# An antibody Fv against ribosomal protein bL17

Target, the bacterial large ribosomal subunit protein bL17: MRHQKHKYRIGNGPAHRVSLMKNLAIEVIDHGKIKTTVTKCKAIKPYVEKLITIAKEDTVANRRLAFKKLNNKEAVQKLFTDVAPKFKDRNGGYTRIMKMADARVGDNAPMAYIALVD

Starting Fv, heavy-chain and light-chain variable domains: VH: QVQLVQSGGEVKKPGASVKVSCKASGYKDKAGRISWVRQAPGQGLEWMGWIIVHNGTTKYAQKVQGRVSMTIDTHTSTANMELRSLRSDDTAVYYCAKEIVSYLSFDGPQRAAVWGQGTTVTVSS VL: DVVMTQSPLSLPVTLGQPASISCRSSQSLLSSFGHNYLSWFQQRPGQSPRRLIYKASNRDSGVPDRFSGSGSGTDFTLKISRVEAEDVGVYYCMQDRQTSFTFGGGTKVEIK

Modelled complex:
Amino acid sequence: MRHQKHKYRIGNGPAHRVSLMKNLAIEVIDHGKIKTTVTKCKAIKPYVEKLITIAKEDTVANRRLAFKKLNNKEAVQKLFTDVAPKFKDRNGGYTRIMKMADARVGDNAPMAYIALVD
Amino acid sequence: QVQLVQSGGEVKKPGASVKVSCKASGYKDKAGRISWVRQAPGQGLEWMGWIIVHNGTTKYAQKVQGRVSMTIDTHTSTANMELRSLRSDDTAVYYCAKEIVSYLSFDGPQRAAVWGQGTTVTVSS
Amino acid sequence: DVVMTQSPLSLPVTLGQPASISCRSSQSLLSSFGHNYLSWFQQRPGQSPRRLIYKASNRDSGVPDRFSGSGSGTDFTLKISRVEAEDVGVYYCMQDRQTSFTFGGGTKVEIK
Repeated sequence: MRHQKHKYRIGNGPAHRVSLMKNLAIEVIDHGKIKTTVTKCKAIKPYVEKLITIAKEDTVANRRLAFKKLNNKEAVQKLFTDVAPKFKDRNGGYTRIMKMADARVGDNAPMAYIALVD
Repeated sequence: QVQLVQSGGEVKKPGASVKVSCKASGYKDKAGRISWVRQAPGQGLEWMGWIIVHNGTTKYAQKVQGRVSMTIDTHTSTANMELRSLRSDDTAVYYCAKEIVSYLSFDGPQRAAVWGQGTTVTVSS
Repeated sequence: DVVMTQSPLSLPVTLGQPASISCRSSQSLLSSFGHNYLSWFQQRPGQSPRRLIYKASNRDSGVPDRFSGSGSGTDFTLKISRVEAEDVGVYYCMQDRQTSFTFGGGTKVEIK
């Protein structure tokens, strides 16, 4: 069964897309920003924002739910300690996509940043 | 500007306790940790522990485990470190430190560590 | 605990010349998602420490670009491309890969 529920398909199959989504989300959690194609930015935005929503309440159950999505203990710790507490008084809109003027060399793929916001 | 302002220096006798406070001004950040670091005269930096701001979870260095307590008062934005059963080798400058992350920059997150000015604790007979 | 070993212990430098400080850890500082949890700090005489570098190679906001960090795993280097008089002080590496943090012993930088 396909798990893709959005129009922004990335990667080369369901298992590869899940792994790519986790890795991109971890990079946003750890660095606060990544540069990638516009398509990848749009695909990971709802994924990262749902993780932040889960982590706004620091409970064992929510840590387990975030772990199911990230499969990485260090990333879960950073999400709950370093990221989500900044958004405690905010409902949604935790990231912004900022398109770049230049395209990627070679295939002209449009590039963007996705970053955490205040 | 973001500052961590620490309480004043203290002179204590062996066996006493000391509490060092660390107040954040100019910025209230609920994310991350406040770390405590000390430096004995003429020596290097020694990590003592941290406290997670949003939930008060602590981790202490093994050398001071059992003698140290770290707390945070979110109402006043003040972290406290208490060191009990003082010995002469606890004479040091005590620092608090915190990473500040700003997401306001157009270039993405800006990170800096902010350190308090230090609190000198002297333990002598 | 992770042991952090710096070399040299003392580094006399000439103004305008490059300088290099080494830090070695007893365990890998590389995380499961590919970042090295190593920071560099500067302490000028009579002052509080100041972070220069986090995650091995990222400068703190406001740190001059003459400071750069490199390395991976267990071997790390702080470089100053052109030493200035204000760079005198003691430099420390620190790991935060583990829940208990540890500092290196320090490297004293002084002008020849």

The site was mostly helical, with strand and loop residues alongside. In the starting model, heavy-chain CDR-H1 and CDR-H2 met target Asp58, Thr81, Asp82, Pro85 and Lys86, while CDR-H3 reached Gly32, Lys33 and the stretch from Leu116 to Asp118. The light chain faced the surface around target Asp30, Asn72, Glu74 and Lys78. Residues are numbered sequentially along each chain, not by an antibody scheme.

All structures were computed, and the effect of each substitution was judged from those predictions rather than measured.

## Light-chain CDR-L2 and CDR-L3

Round 1 put arginine in place of light-chain Lys55 and was predicted to be tolerated, with no clear gain. Like the lysine, the arginine formed a salt bridge with target Asp30 and a hydrogen bond to its backbone. It also rested against Asp30, but brought its positive charge near target Lys78, and these effects may have cancelled. The starting design remained the incumbent, the best design so far.

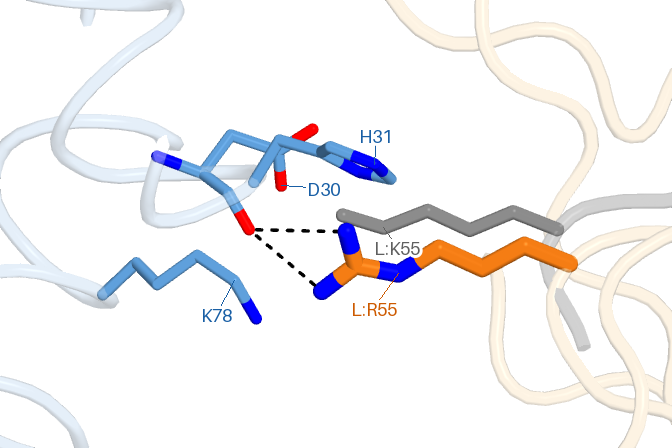
Arginine in place of light-chain Lys55, near target Asp30, His31 and Lys78, with the old side chain gray, the new one orange and target residues blue. Dashes in these pictures mark polar contacts in a single prediction; the text counts only contacts that most of the models share.

In round 2, threonine in place of light-chain Asp96 was predicted to boost binding. Neither residue made a lasting contact with the target, so the contacts did not explain the gain. Removing a negative charge may have acted indirectly, through the shape or electrostatics of CDR-L3. Thr96 was carried forward in the new incumbent.

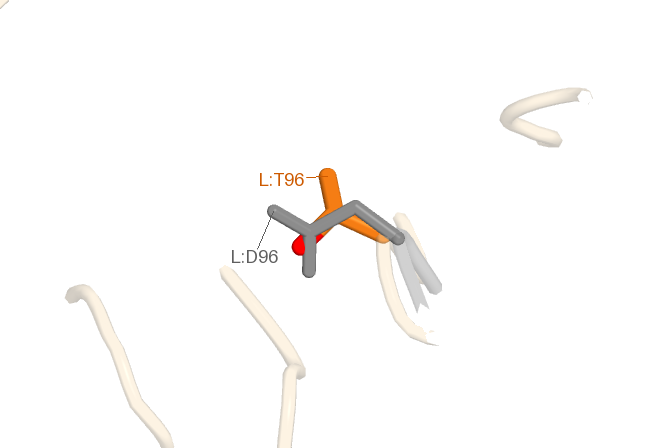
Threonine in place of light-chain Asp96, with no target residue close enough to be drawn.

## CDR-H3 and the target's C-terminal end

Valine in place of heavy-chain Tyr103, in round 3, was predicted to diminish binding sharply. The tyrosine had lain against target Lys86, Leu116, Val117 and Asp118. Valine kept the backbone hydrogen bond to Asp118, but its packing shrank to Leu116 alone, probably because a short, branched side chain cannot span the surface that a ring covers. New contacts from heavy-chain Phe106 to target Tyr113 and from heavy-chain Pro109 to target His31 did not compensate, and the incumbent stood.

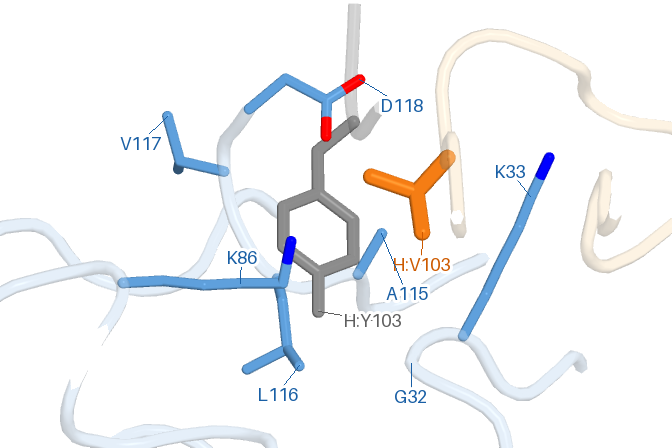
Valine in place of heavy-chain Tyr103, among target residues including Lys86, Leu116, Val117 and Asp118.

Round 4 combined arginine in place of Tyr103, threonine in place of Asp107 and leucine in place of Pro109, all on the heavy chain, and predicted affinity was lower. Arg103 retained only the backbone hydrogen bond to target Asp118. Thr107 lost the backbone hydrogen bond to target Lys33, and Leu109 touched target Gly32 but no longer Lys33. Loss of the ring at 103 was again a plausible cause, although the effects could not be separated. None of the substitutions was kept.

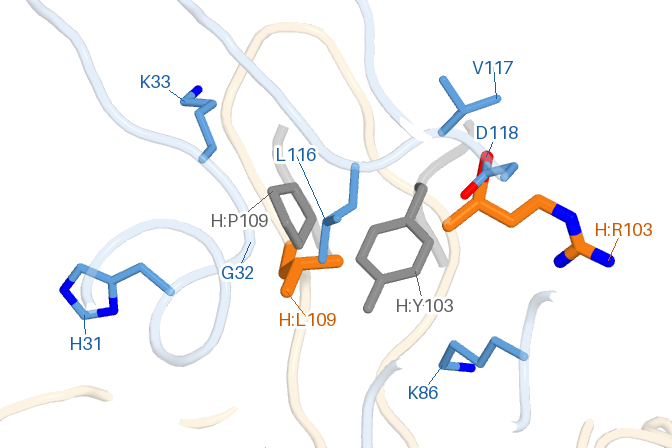
Arginine in place of heavy-chain Tyr103 and leucine in place of heavy-chain Pro109, near target Gly32, Lys33, Lys86, Leu116 and Asp118.

## CDR-H1 and CDR-H2 around target Pro85 and Lys86

Round 5, serine in place of heavy-chain Asp29, was predicted to be damaging. The aspartate had sat against target Lys86 and formed a salt bridge with it, whereas the shorter, neutral serine hardly reached it. This suggested that the charge pair was useful, and Asp29 stayed.

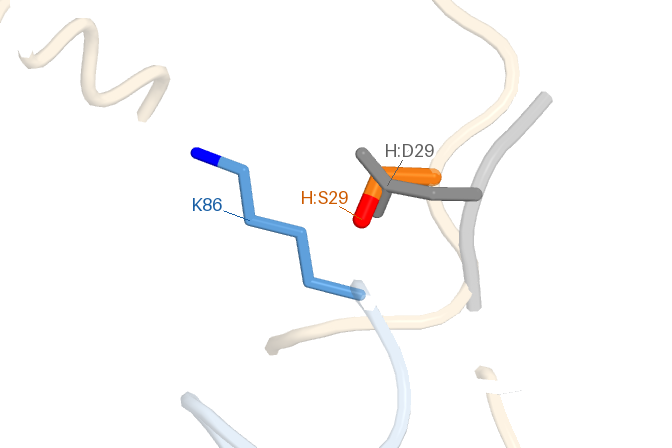
Serine in place of heavy-chain Asp29, beside target Lys86.

With asparagine in place of heavy-chain His54 in round 6, predicted affinity was lower. Contact with target Pro85 survived, but a hydrogen bond to target Asp58 was exchanged for one to Lys88. Packing was also lost between heavy-chain Asp29 and target Lys86, and between light-chain Phe33 and target Asn72. Histidine's longer reach may have suited Asp58 better, and the incumbent kept it.

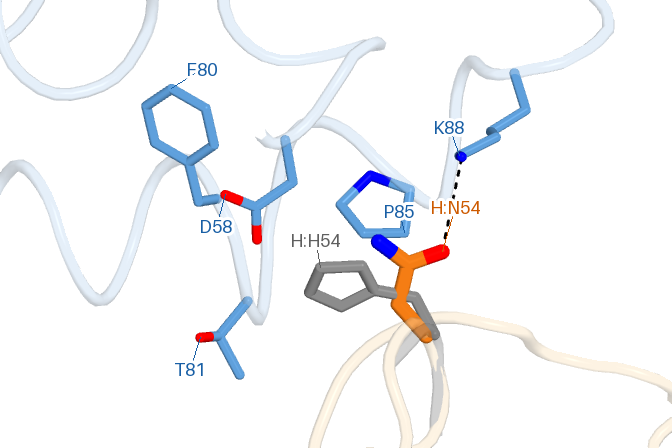
Asparagine in place of heavy-chain His54, near target Asp58, Pro85 and Lys88.

## Loops across both chains

Round 7 placed glycine at heavy-chain Ser102, phenylalanine at heavy-chain Leu104 and arginine at light-chain Ser32, a combination predicted to be severely damaging. In the incumbent, Ser102 had grazed target Asp118, Leu104 had met Asp118 through packing and a backbone hydrogen bond, and Ser32 had hydrogen-bonded to target Asn72. The variant could not be placed reliably on the target, so its contacts were unknown. A more flexible CDR-H3 or crowding by larger side chains could have contributed. All three were dropped.

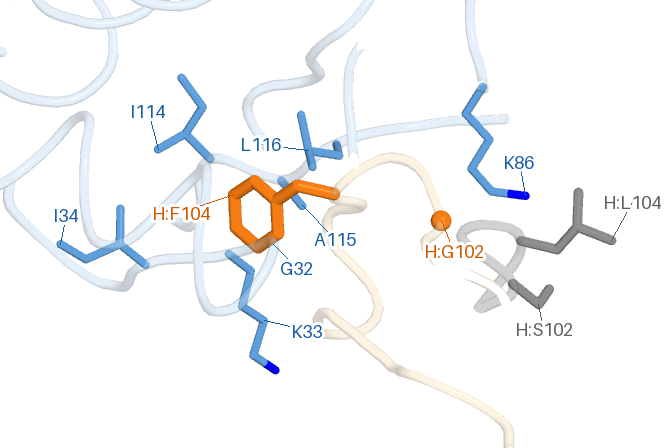
Phenylalanine in place of heavy-chain Leu104 and glycine in place of heavy-chain Ser102, laid onto the earlier design's pose near target Gly32, Lys33, Lys86 and Leu116.

Round 8 brought asparagine in place of Lys30, phenylalanine in place of Tyr103 and arginine in place of Asp107 on the heavy chain, and was predicted to be advantageous. Asn30 settled against target Pro85, which the lysine had only brushed. Phe103 kept the contacts with target Lys86, Leu116 and Asp118, including the backbone hydrogen bond, and traded Val117 for Gly32. Arg107 gave up the backbone hydrogen bond to target Lys33.

Elsewhere, heavy-chain His54 gained packing against target Asp58, light-chain His35 did so against target Asp30, and light-chain Ser31 gained a hydrogen bond to target Glu74. Heavy-chain Asp29 and Phe106 lost packing against target Lys86 and Met98 respectively, and heavy-chain Arg111 lost its hydrogen bond to the backbone of target His31. No single substitution could be credited, and all three entered the incumbent.

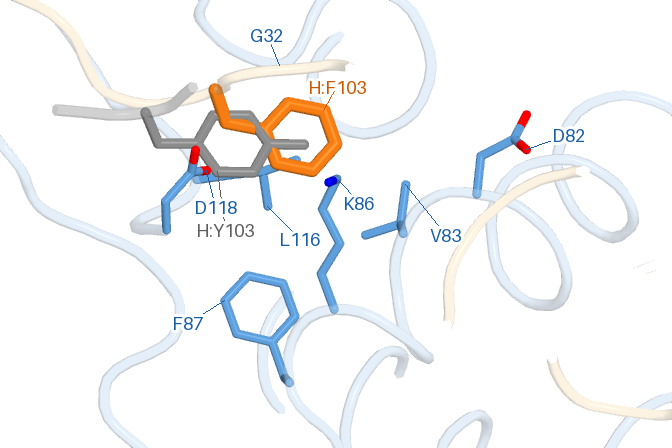
Phenylalanine in place of heavy-chain Tyr103, near target Gly32, Lys86, Leu116 and Asp118.

In round 9, tyrosine in place of heavy-chain Asn55, arginine in place of light-chain His35 and histidine in place of light-chain Lys55 gave much lower predicted affinity. Tyr55 lay against target Asp58 and Phe80 and bonded to the Phe80 backbone, but the hydrogen bonds to Asp58 from heavy-chain positions 54 and 55 both disappeared.

On the light chain, Arg35 replaced histidine's hydrogen bond and packing at target Asp30 with a salt bridge, and also bonded to target His31. His55 made no stable contact, losing both the Asp30 salt bridge and the like-charge approach to target Lys78. Light-chain Ser32 and Tyr37 gained hydrogen bonds while Ser31 lost its own. Depriving target Asp58 of its polar partners may have been costly, but this was not isolated. The incumbent was unchanged.

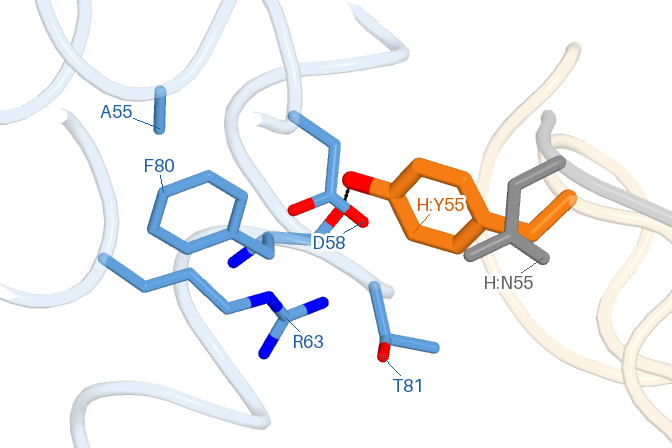
Tyrosine in place of heavy-chain Asn55, near target Asp58, Arg63, Phe80 and Thr81.

## CDR-L1 at target Asn72 and Glu74

Leucine in place of light-chain Phe33, in round 10, was predicted to boost binding. Leucine gave up target Ile26 but stayed against Asp30, Asn72 and Glu74, and added a backbone hydrogen bond to Glu74. Light-chain Ser32 and Tyr37 gained hydrogen bonds to target Asn72 and Lys78 respectively, although light-chain Lys55 lost its salt bridge with target Asp30. The smaller hydrophobic side chain may have let the loop sit better against this polar surface. Leu33 joined the incumbent.

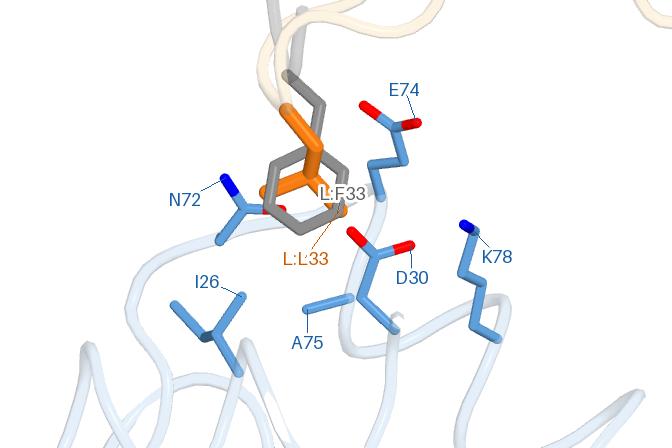
Leucine in place of light-chain Phe33, near target Ile26, Asp30, Asn72 and Glu74.

## CDR-H3 beside target Asp118

Round 11 restored tyrosine in place of heavy-chain Phe103 and was predicted to be neutral. Both rings contacted target Gly32, Lys86, Leu116 and Asp118, with the same backbone hydrogen bond. The hydroxyl therefore seemed unimportant, which suggested that the gain in round 8 owed more to the other substitutions. Phe103 was retained.

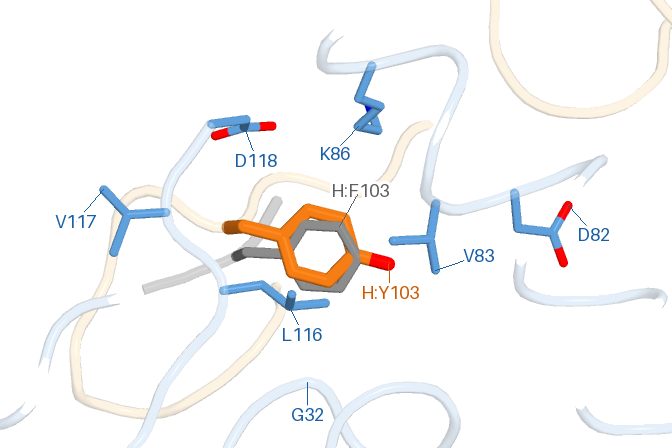
Tyrosine in place of heavy-chain Phe103, near target Gly32, Lys86, Leu116 and Asp118.

Histidine in place of heavy-chain Ser102 left predicted affinity about the same in round 12. The serine's hydrogen bond to target Asp118 gave way to a glancing contact, while heavy-chain Phe103 and Pro109 lost packing against target Asp118 and His31 respectively. These interactions apparently added little on balance. The incumbent kept Ser102.

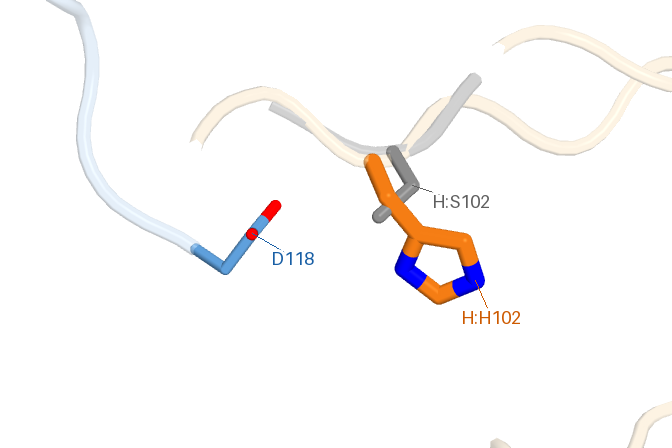
Histidine in place of heavy-chain Ser102, beside target Asp118.

## The target's helices and neighbouring loops

Round 13, threonine in place of heavy-chain Ile52, was predicted to be tolerated. Isoleucine had leaned on target Thr81, which the smaller, more polar threonine scarcely met. That packing was probably a minor contribution, and with nothing gained Ile52 stayed.

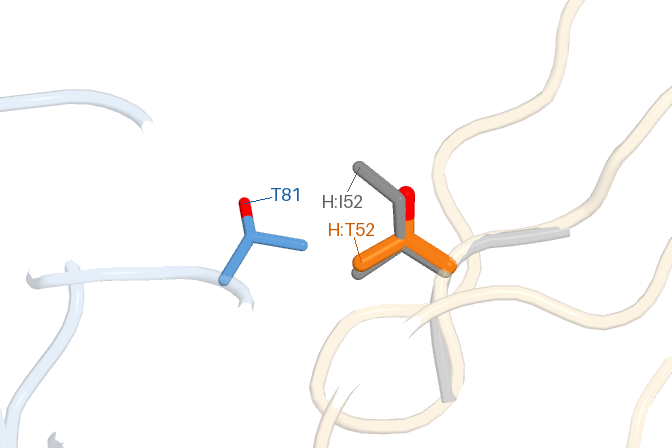
Threonine in place of heavy-chain Ile52, beside target Thr81.

Round 14 combined methionine in place of heavy-chain Asn30, threonine in place of heavy-chain Ala31 and tyrosine in place of light-chain Leu33, and was predicted to diminish binding greatly. Before the change, Asn30 had contacted target Pro85, Ala31 had fitted against target Asp82 and Lys86, and Leu33 had met target Asp30, Asn72 and Glu74. No trustworthy arrangement of the complex emerged for the variant. Each substitution added bulk at an existing contact, so crowding was possible, but the cause remained unresolved. The incumbent stood.

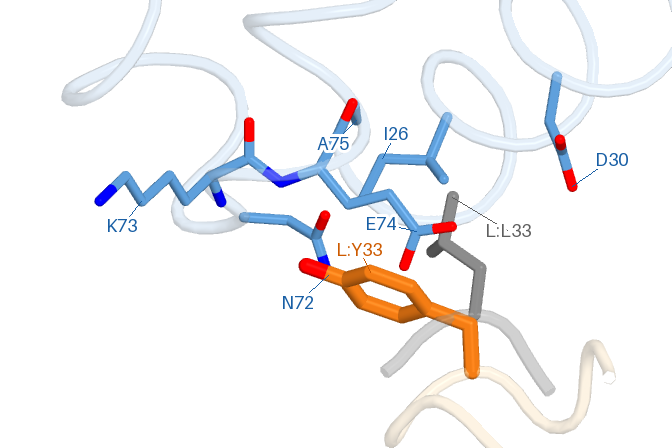
Tyrosine in place of light-chain Leu33, laid onto the earlier design's pose near target Ile26, Asp30, Asn72 and Glu74.

In round 15, isoleucine in place of heavy-chain Leu104 was predicted to make little difference. Leucine by then only skimmed target Asp118, and isoleucine made fuller contact. A hydrocarbon side chain offers an acidic residue no polar partner, which may be why the closer approach brought no benefit. Leu104 remained.

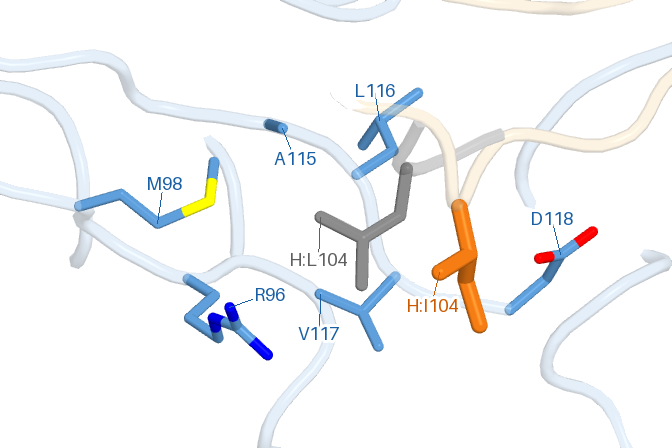
Isoleucine in place of heavy-chain Leu104, near target Arg96, Met98, Leu116 and Asp118.

## The whole interface

The best design overall was the incumbent from round 10: VH: QVQLVQSGGEVKKPGASVKVSCKASGYKDNAGRISWVRQAPGQGLEWMGWIIVHNGTTKYAQKVQGRVSMTIDTHTSTANMELRSLRSDDTAVYYCAKEIVSFLSFRGPQRAAVWGQGTTVTVSS VL: DVVMTQSPLSLPVTLGQPASISCRSSQSLLSSLGHNYLSWFQQRPGQSPRRLIYKASNRDSGVPDRFSGSGSGTDFTLKISRVEAEDVGVYYCMQTRQTSFTFGGGTKVEIK

It carried heavy-chain Asn30, Phe103 and Arg107 with light-chain Leu33 and Thr96. Its interface was modelled with confidence, and its predicted affinity was far higher than that of the starting Fv.

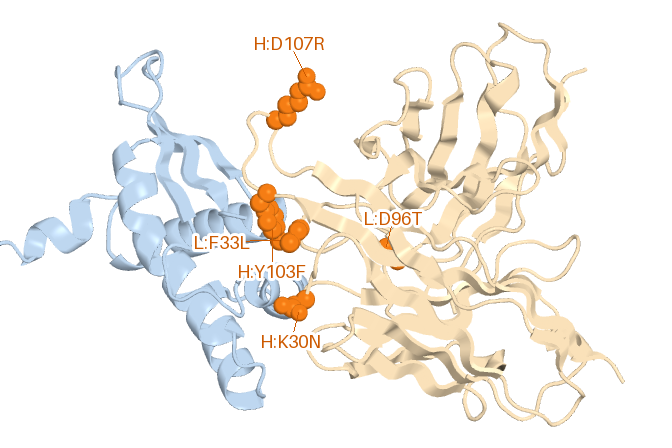
The whole final complex, with the target pale blue, the binder pale orange and side chains that differ from the start as orange spheres.

On the heavy chain, the predictions favored an aromatic ring at position 103, either phenylalanine or tyrosine, lying across target Lys86 and Leu116. They also favored an acidic side chain at 29 opposite target Lys86, and histidine at 54 bonding to target Asp58, probably helped by asparagine at 55. On the light chain they preferred leucine to phenylalanine at 33, amid polar neighbours that bonded to target Asn72, Glu74 and Lys78, and threonine to aspartate at 96. Heavy-chain Asn30 and Arg107 were supported only as part of a combination, while heavy-chain 52, 102 and 104 and light-chain 55 each tolerated an alternative.

The changes to avoid, by these predictions, were removing the ring at heavy-chain 103, the charge facing target Lys86 or the hydrogen bonds to target Asp58. More tentatively, they also argued against enlarging several contacting side chains at once.